The target is a bacterial DUF3990 domain-containing protein.

Target sequence: MSESEDGFVLYHGSYCEVREPDLARCAKRKDFGQGFYLTTSKEQAESFLRTSIVKAIATGKIEEGQNFGYVSTFEFQPVGKLEMHVFKNADVDWLHCIAAHRKKKLFVDVEREMAKYDIIAGKIADDATNATLTAYLAGAFGTAGDQEADDFCIKRLLPNKLKDQYCFKTEAAIECLKFVRGEKIWLK

Starting minibinder: DEFEIDPDNYIGTMSKEEGQKFVDDLKEVLEELKKVSGKNPSPPTLTVYSYSSKKDSGNMTKEELKEKLKEIGAKNVKIIESEDNFDYDR

Predicted complex (target, then binder):
């Protein structure tokens, strides 16, 4: 993914507006590990709202009747001292990173290597990929890491249709985000 | 074998429609695997994480999901509720 000129606009969809991201409140076992996840696609951020609301209701953070969420918009201004890793393609390296963070004790060296970065970027492996990744991690395609298992998984993920995400993993990375606005989105 | 698939990877609290879609998608994955392998693949041992939901929420229950997964050939299905509580998703 290439940087844009004069600010890089990113979106976050949640049950709540996020003005100042707090890494302690971020999920720990996502595709690229713990961090604040943003997408370049507002539509993609909107697609996360229902799941965020359902989880928030289930955990008591909001009332069962809430039928709206928020898209929080940020401007990212990269500074030259951040360590950033970009998975340009949804390939074996990208798959192993996701697997290492989603399943404990799988590809531990990969997880350790990825922990060095302030920002990790790459394709989103989310709702459309859940069944395939679940089967892969359960060993249905063979041992994760074997070429046949990896290749079958990647082919099923339909990587040309996946949108991009950025995981901001450190306070230094978060400091490069400037909140622009929050937008309430009503769900139908 | 492994029970540590992170709930953020997965099902969460699903409506009956979302749960059925997941089951249908998994069935297609397993059927495609069978065609590629040319034989009956071993049924997977499957551990699925989900969040708890209240009764009568309209969501697919753990028992419903487990039964549907067994019907499509998964074995040793275990549904585990997430104990972690985080504010931010993607």
């Amino acid at each position: 993914m290439s940087e844009s000129e004069d600010g890089f606009v990113l979106y976050h969809g949640s049950y709540c507006e996020v003005r100042e991201p707090d890494l302690a409140r971020c999920a720990k076992r996502k595709d690229f590990g713990q961090g604040f996840y943003l997408t370049t696609s507002k539509e993609q951020a909107e697609s996360f709202l229902r799941t965020s609301i359902v989880k928030a209701i289930a955990t008591g953070k909001i009332e069962e009747g809430q039928n709206f969420g928020y898209v929080s918009t940020f401007e990212f201004q990269p500074v030259g001292k951040l360590e950033m890793h970009v998975f340009k393609n949804a390939d074996v390296d990208w798959l192993h990173c996701i697997a290492a963070h989603r399943k404990k004790k799988l590809f531990v060296d990969v997880e350790r290597e990825m922990a060095k970065y302030d920002i990790i970027a790459g394709k989103i492996a989310d709702d459309a990929t859940n069944a395939t990744l679940t089967a892969y991690l359960a060993g249905a395609f063979g041992t994760a890491g074997d070429q046949e298992a990896d290749d079958f998984c990647i082919k099923r993920l339909l990587p040309n249709k996946l949108k991009d995400q950025y995981c901001f993993k450190t306070e230094a990375a978060i400091e490069c985000l400037k909140f622009v606005r929050g937008e309430k989105i009503w769900l139908k | 074998d492994e029970f540590e698939i992170d709930p953020d990877n997965y099902i969460g609290t699903m409506s009956k429609e979302e749960g059925q879609k997941f089951v249908d998608d998994l069935k297609e994955v397993l059927e495609e695997l069978k065609k590629v392998s040319g034989k009956n693949p071993s049924p997977p041992t499957l551990t699925v994480y989900s969040y708890s939901s209240k009764k009568d929420s309209g969501n697919m229950t753990k028992e419903e999901l487990k039964e549907k997964l067994k019907e499509i050939g998964a074995k040793n299905v275990k549904i585990i509720e997430s104990e972690d509580n985080f504010d931010y998703d993607r």

Nothing here is measured in a lab: the structures and the effect of every change are computed predictions.

The first trial changes the binder from D to T at position 6 and Y to F at position 10. With these in place, predicted binding is about the same as for the starting design, which remains the incumbent. T6 still rests against target R29 but loses the hydrogen bonds D6 makes to the backbones of target R29 and R102, so those look dispensable here. Neither ring at loop position 10 steadily contacts the target.

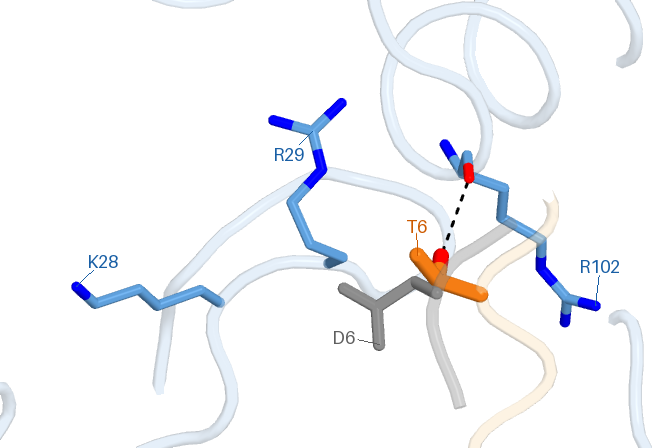
D to T at position 6 near target K28, R29 and R102, with the old side chain gray, the new one orange and target residues blue. In every panel, a dashed line is a polar contact in that particular model; the text follows the consensus of the predictions, so the two can differ.

Here's the takeaway for V to A at position 29: predicted binding holds steady, and the incumbent stays. In the binder's first helix, alanine reaches target F141 and R156 just as valine does, suggesting the extra bulk is optional.

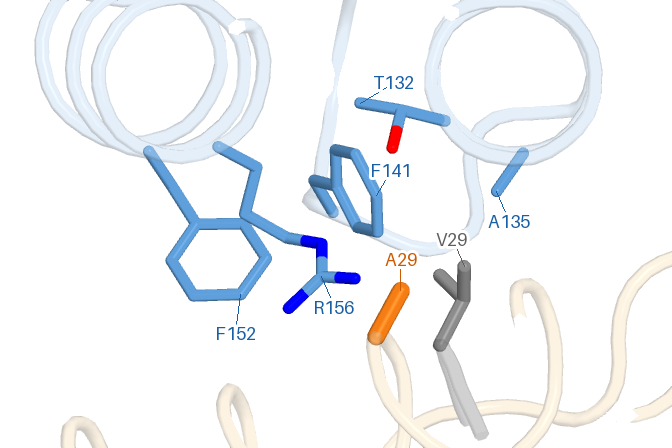
V to A at position 29, with target F141 and R156.

Consider F to T at position 22, L to E at position 26 and R to K at position 90, which together make predicted binding far worse. The variant cannot be placed reliably on the target and is dropped. In the incumbent, F22 and L26 cover target N130, A131 and T134, while R90 pairs with target D31 and lies against Y37 and F48. Putting polar groups on that greasy helix face is a plausible cause, but the three substitutions can't be separated.

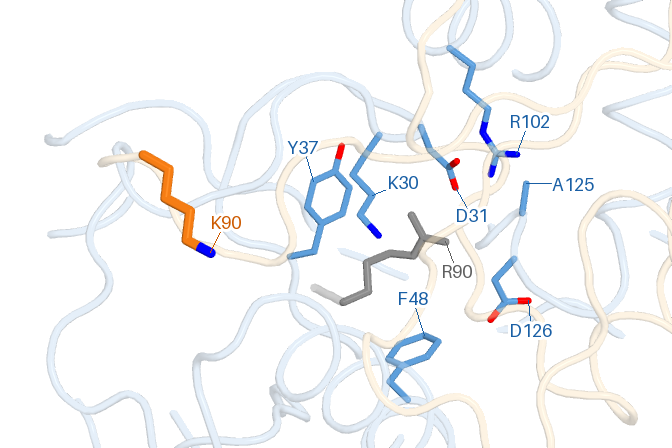
R to K at position 90, laid onto the earlier design's pose, with target D31, Y37 and F48.

Putting I to P at position 11 and P to M at position 44 into the incumbent shifts predicted binding very favorably, giving a new incumbent. Loop position 11 has no steady target contact either way. On the binder's first strand, M44 touches target A138 as well as the A140 that proline reaches, and binder S42 gains a backbone hydrogen bond with A140. Methionine's longer, nonpolar side chain may suit these alanines, though P11 could contribute by stiffening its loop.

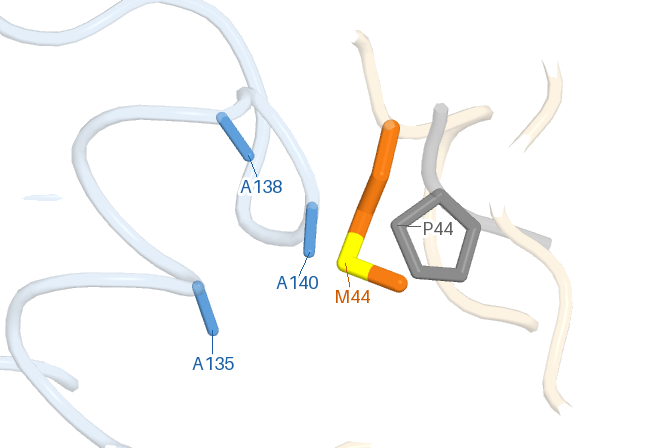
P to M at position 44, with target A135, A138 and A140.

With D to Q at position 1 and D to Y at position 87, predicted binding is weaker than for the incumbent, so both are discarded. Position 1 loses only a glancing contact with target K103. In the binder's tail, Y87 lies against target Y15, C16 and R25 but cannot keep aspartate's salt bridge with R25, which may be the larger cost.

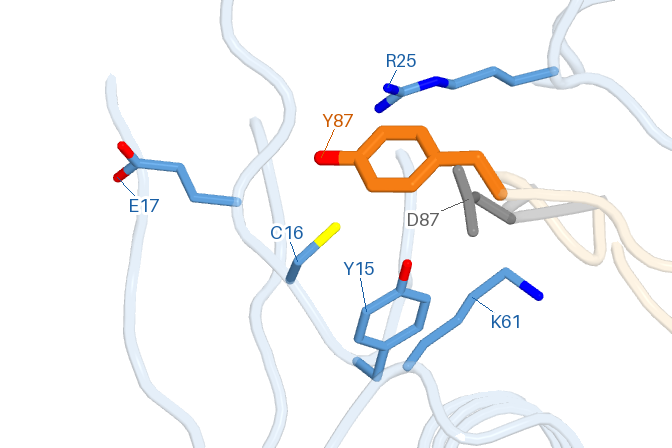
D to Y at position 87, with target Y15, C16, R25 and K61.

The takeaway for L to A at position 33, S to K at position 42 and M to P at position 44 is that predicted binding deteriorates, and the incumbent stands. A33 still touches target F141 and F152. However, K42 loses serine's hold on target A140, P44 only grazes A138, and binder T45 and L46 both let go of A138. The loosened strand is a likely contributor.

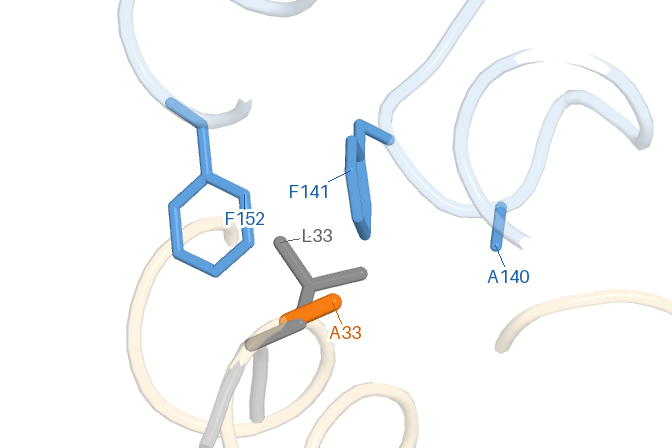
L to A at position 33, with target A140, F141 and F152.

Now take L to Y at position 33, which improves predicted binding and becomes the incumbent. Both side chains sit on the first helix against target F141 and F152. Since the partners are unchanged, my inference is that an aromatic ring fits these two phenylalanines better than leucine does.

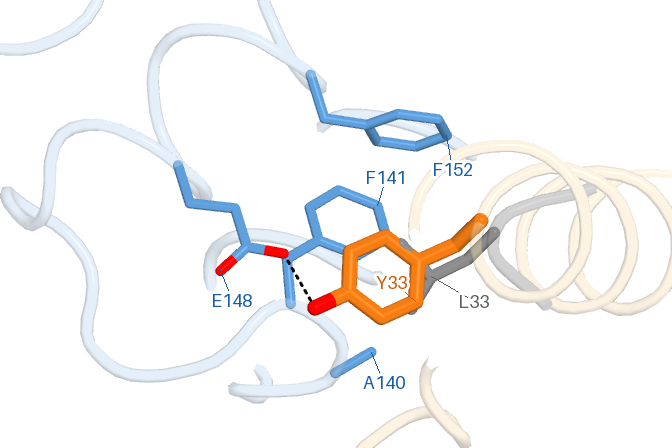
L to Y at position 33, with target F141, E148 and F152.

Together, S to L at position 42, M to I at position 44 and F to E at position 86 shift predicted binding unfavorably and are not kept. L42 and I44 preserve the contacts with target A138 and A140. E86 gives up target C26 but gains a salt bridge with target K55 and a hydrogen bond to the backbone of K28. Binder I5 and P7 lose backbone hydrogen bonds to the target, but no single culprit stands out.

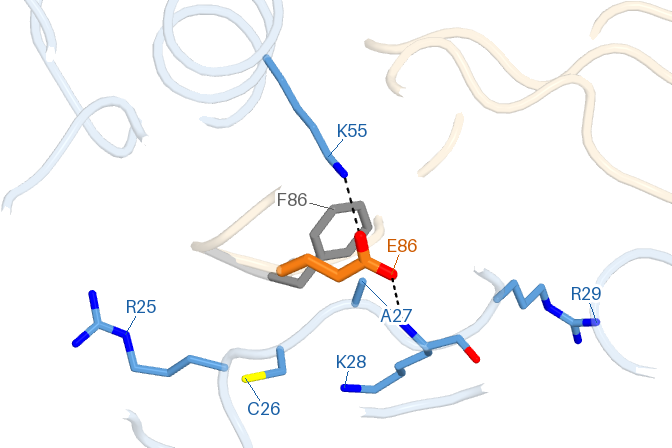
F to E at position 86, with target C26, A27, K28 and K55.

With K to A at position 39 and M to S at position 44, binding is predicted to be weaker, and the incumbent carries on. A39 forfeits the loop's salt bridge with target E148. The small, polar S44 hardly reaches target A138, and binder S42 comes away from A140. Either loss could account for the decline.

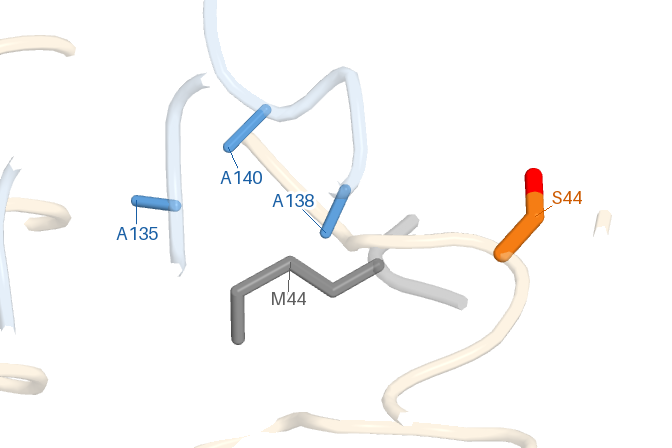
M to S at position 44, with target A135, A138 and A140.

For I to V at position 5 and F to A at position 86, the takeaway is that predicted binding holds steady, leaving the incumbent in place. V5 loses contact with target T134, while A86 still touches target C26 and A27. The ring at position 86 therefore seems unnecessary.

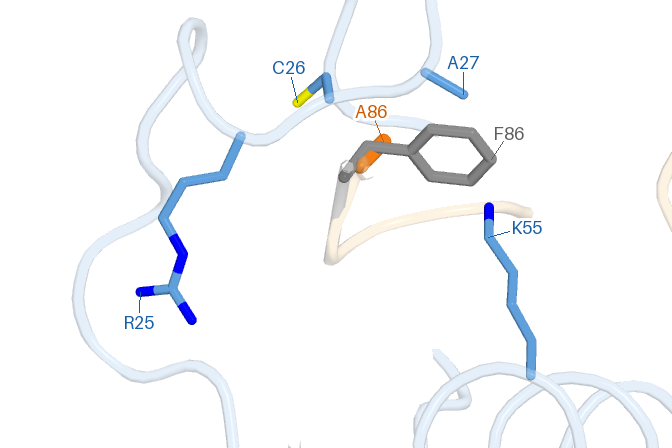
F to A at position 86, with target R25, C26 and A27.

Consider D to N at position 25, D to S at position 56 and L to F at position 65, which improve predicted binding and form the new incumbent. N25, on the first helix, only brushes target D127 and A131, and the other two have no steady target contact. Removing a negative charge near D127 might help. Binder D1 and E4 also gain backbone hydrogen bonds with target K104 and R102, but the contacts don't reveal which substitution is responsible.

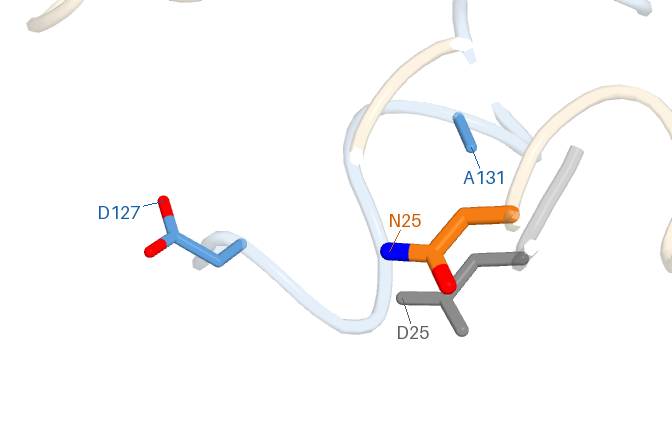
D to N at position 25, with target D127 and A131.

D to S at position 87, when placed in the incumbent, shifts predicted binding unfavorably and is dropped. Aspartate holds target R25 through a salt bridge, a backbone hydrogen bond and side-chain contact, whereas serine offers just a hydrogen bond to the backbone of target A27. Tyrosine also gives up that salt bridge, so the negative charge probably matters.

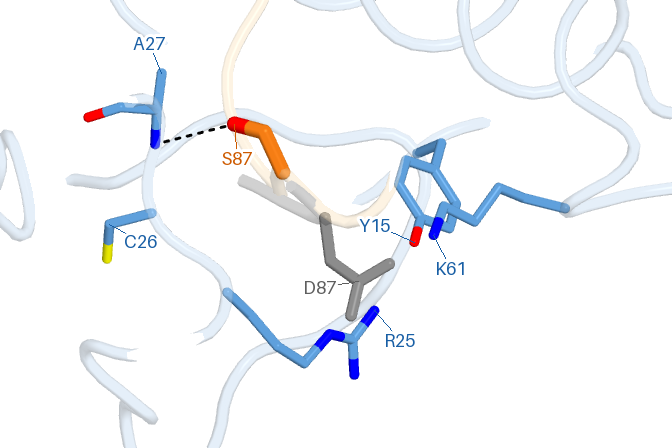
D to S at position 87, with target R25 and A27.

With E to M at position 32, predicted binding is about the same as for the incumbent, which is retained. This helix position keeps touching target F152 and trades its salt bridge with target R156 for nonpolar contact with the same arginine. A long side chain apparently serves with or without the charge.

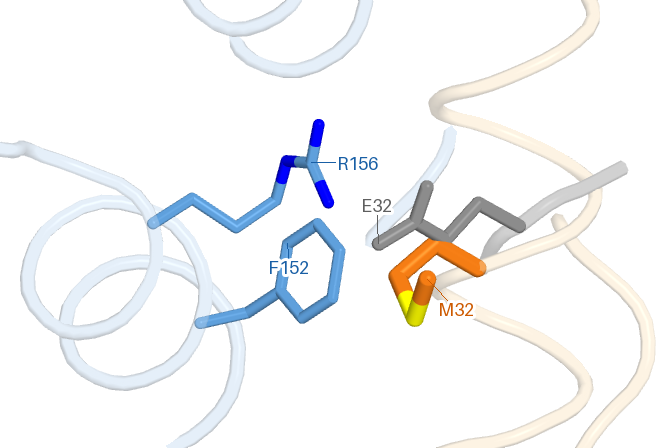
E to M at position 32, with target F152 and R156.

Here's the takeaway for D to N at position 1, E to T at position 32 and R to I at position 90: predicted binding deteriorates, so none is kept. N1 preserves the backbone hydrogen bond with target K104. The short T32 touches target F152 but no longer reaches R156. I90 lies against target Y37 and F48, losing arginine's contact with I124 and its hydrogen bond to the backbone of A125. Lost reach at either site could be to blame.

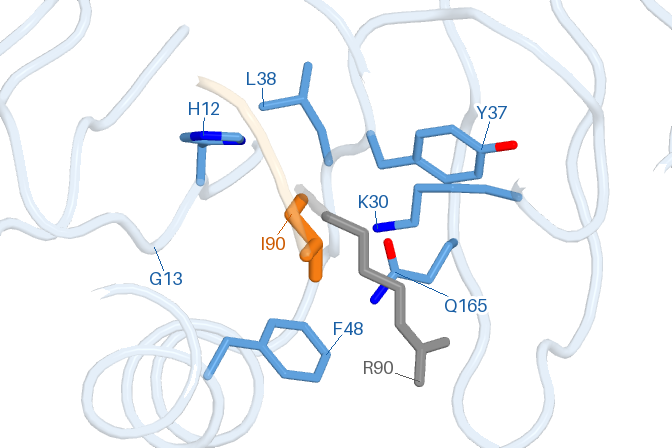
R to I at position 90, with target K30, Y37 and F48.

Take F to Y at position 3 and F to E at position 86, which worsen predicted binding and leave the incumbent unchanged. Y3 keeps phenylalanine's contacts with target K103, T134, L137 and A138, though binder E4 and I5 lose their hold on target R102. E86 leaves target C26 and A27 and only skims R25 and K61. Since alanine is tolerated there, glutamate's charge may be the problem, although it is never tested alone.

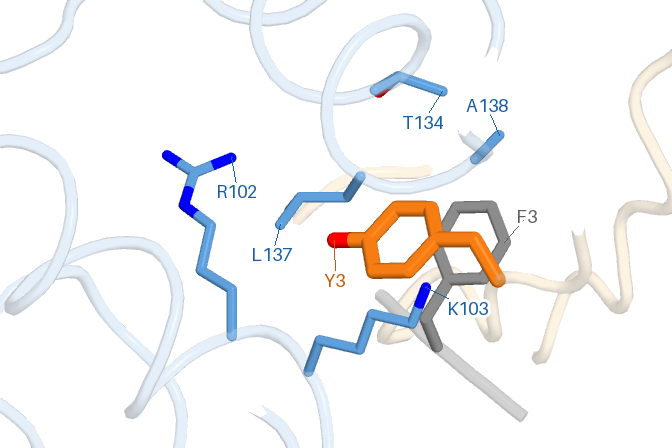
F to Y at position 3, with the old binder laid onto the new pose, near target K103, T134, L137 and A138.

Adding E to I at position 2 and K to N at position 54 shifts predicted binding unfavorably, so the incumbent stays. I2 keeps the backbone hydrogen bond with target K104. Binder K54 lies along target T59 and G60 and bonds to the backbone of A58, whereas the shorter N54 scarcely meets A58. That loop may need lysine's length, though neighboring contacts at the binder's N-terminus also slip.

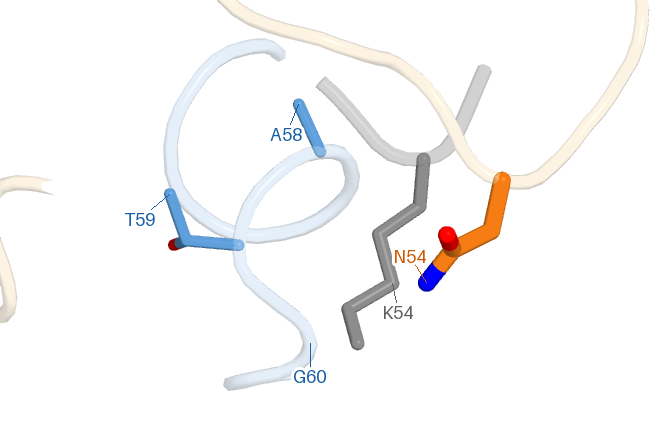
K to N at position 54, with target A58, T59 and G60.

With N to Q at position 9, predicted binding is about the same, and the incumbent is retained. Both amides sit in a loop only lightly touching target T51, K55 and D127, so the extra length seems to buy nothing.

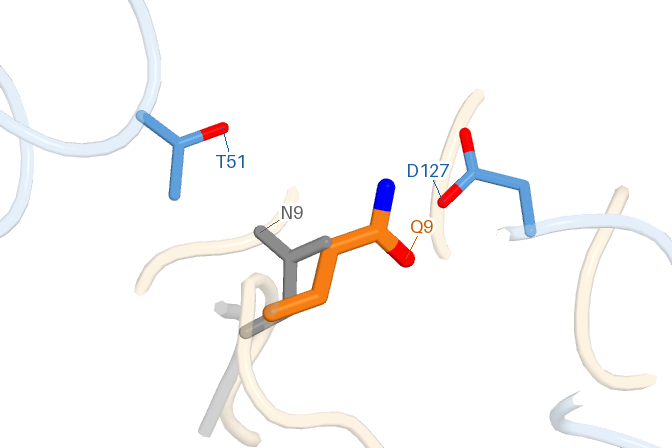
N to Q at position 9, with target T51 and D127.

The best design overall carries P11, N25, Y33, M44, S56 and F65. It is predicted to bind far better than the starting design, with a confidently modelled interface.

Final sequence: DEFEIDPDNYPGTMSKEEGQKFVDNLKEVLEEYKKVSGKNPSPMTLTVYSYSSKKSSGNMTKEEFKEKLKEIGAKNVKIIESEDNFDYDR

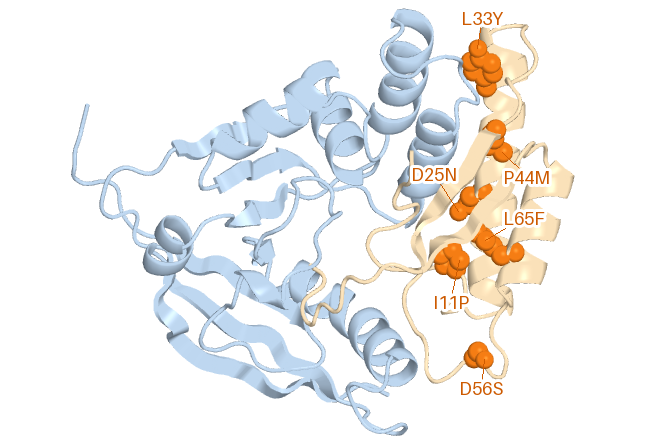
The final complex, with the target pale blue, the binder pale orange and side chains that differ from the start as orange spheres.

For this target, the predictions favor a largely nonpolar face on the binder's first helix: F22 and L26 against the target's A131 to A135 stretch, an aromatic Y33 against target F141 and F152, and a long side chain at position 32 reaching target R156. Beside it, they favor M44 over target A138 and A140, with binder S42 and T45 pairing backbones with those alanines. In the tail, they favor an acidic D87 for target R25, alongside the unchanged Y88 against target V18 and F36 and D89 with target K30 and K55. Binder positions 9, 29 and 86 tolerate modest or size-reducing changes.

The clearest thing to avoid is removing the charge at position 87. On weaker evidence, since these come bundled with other substitutions, the predictions also argue against polar residues at 22 and 26, proline or serine at 44, glutamate at 86, and shortening the binder's K39, K54 or R90.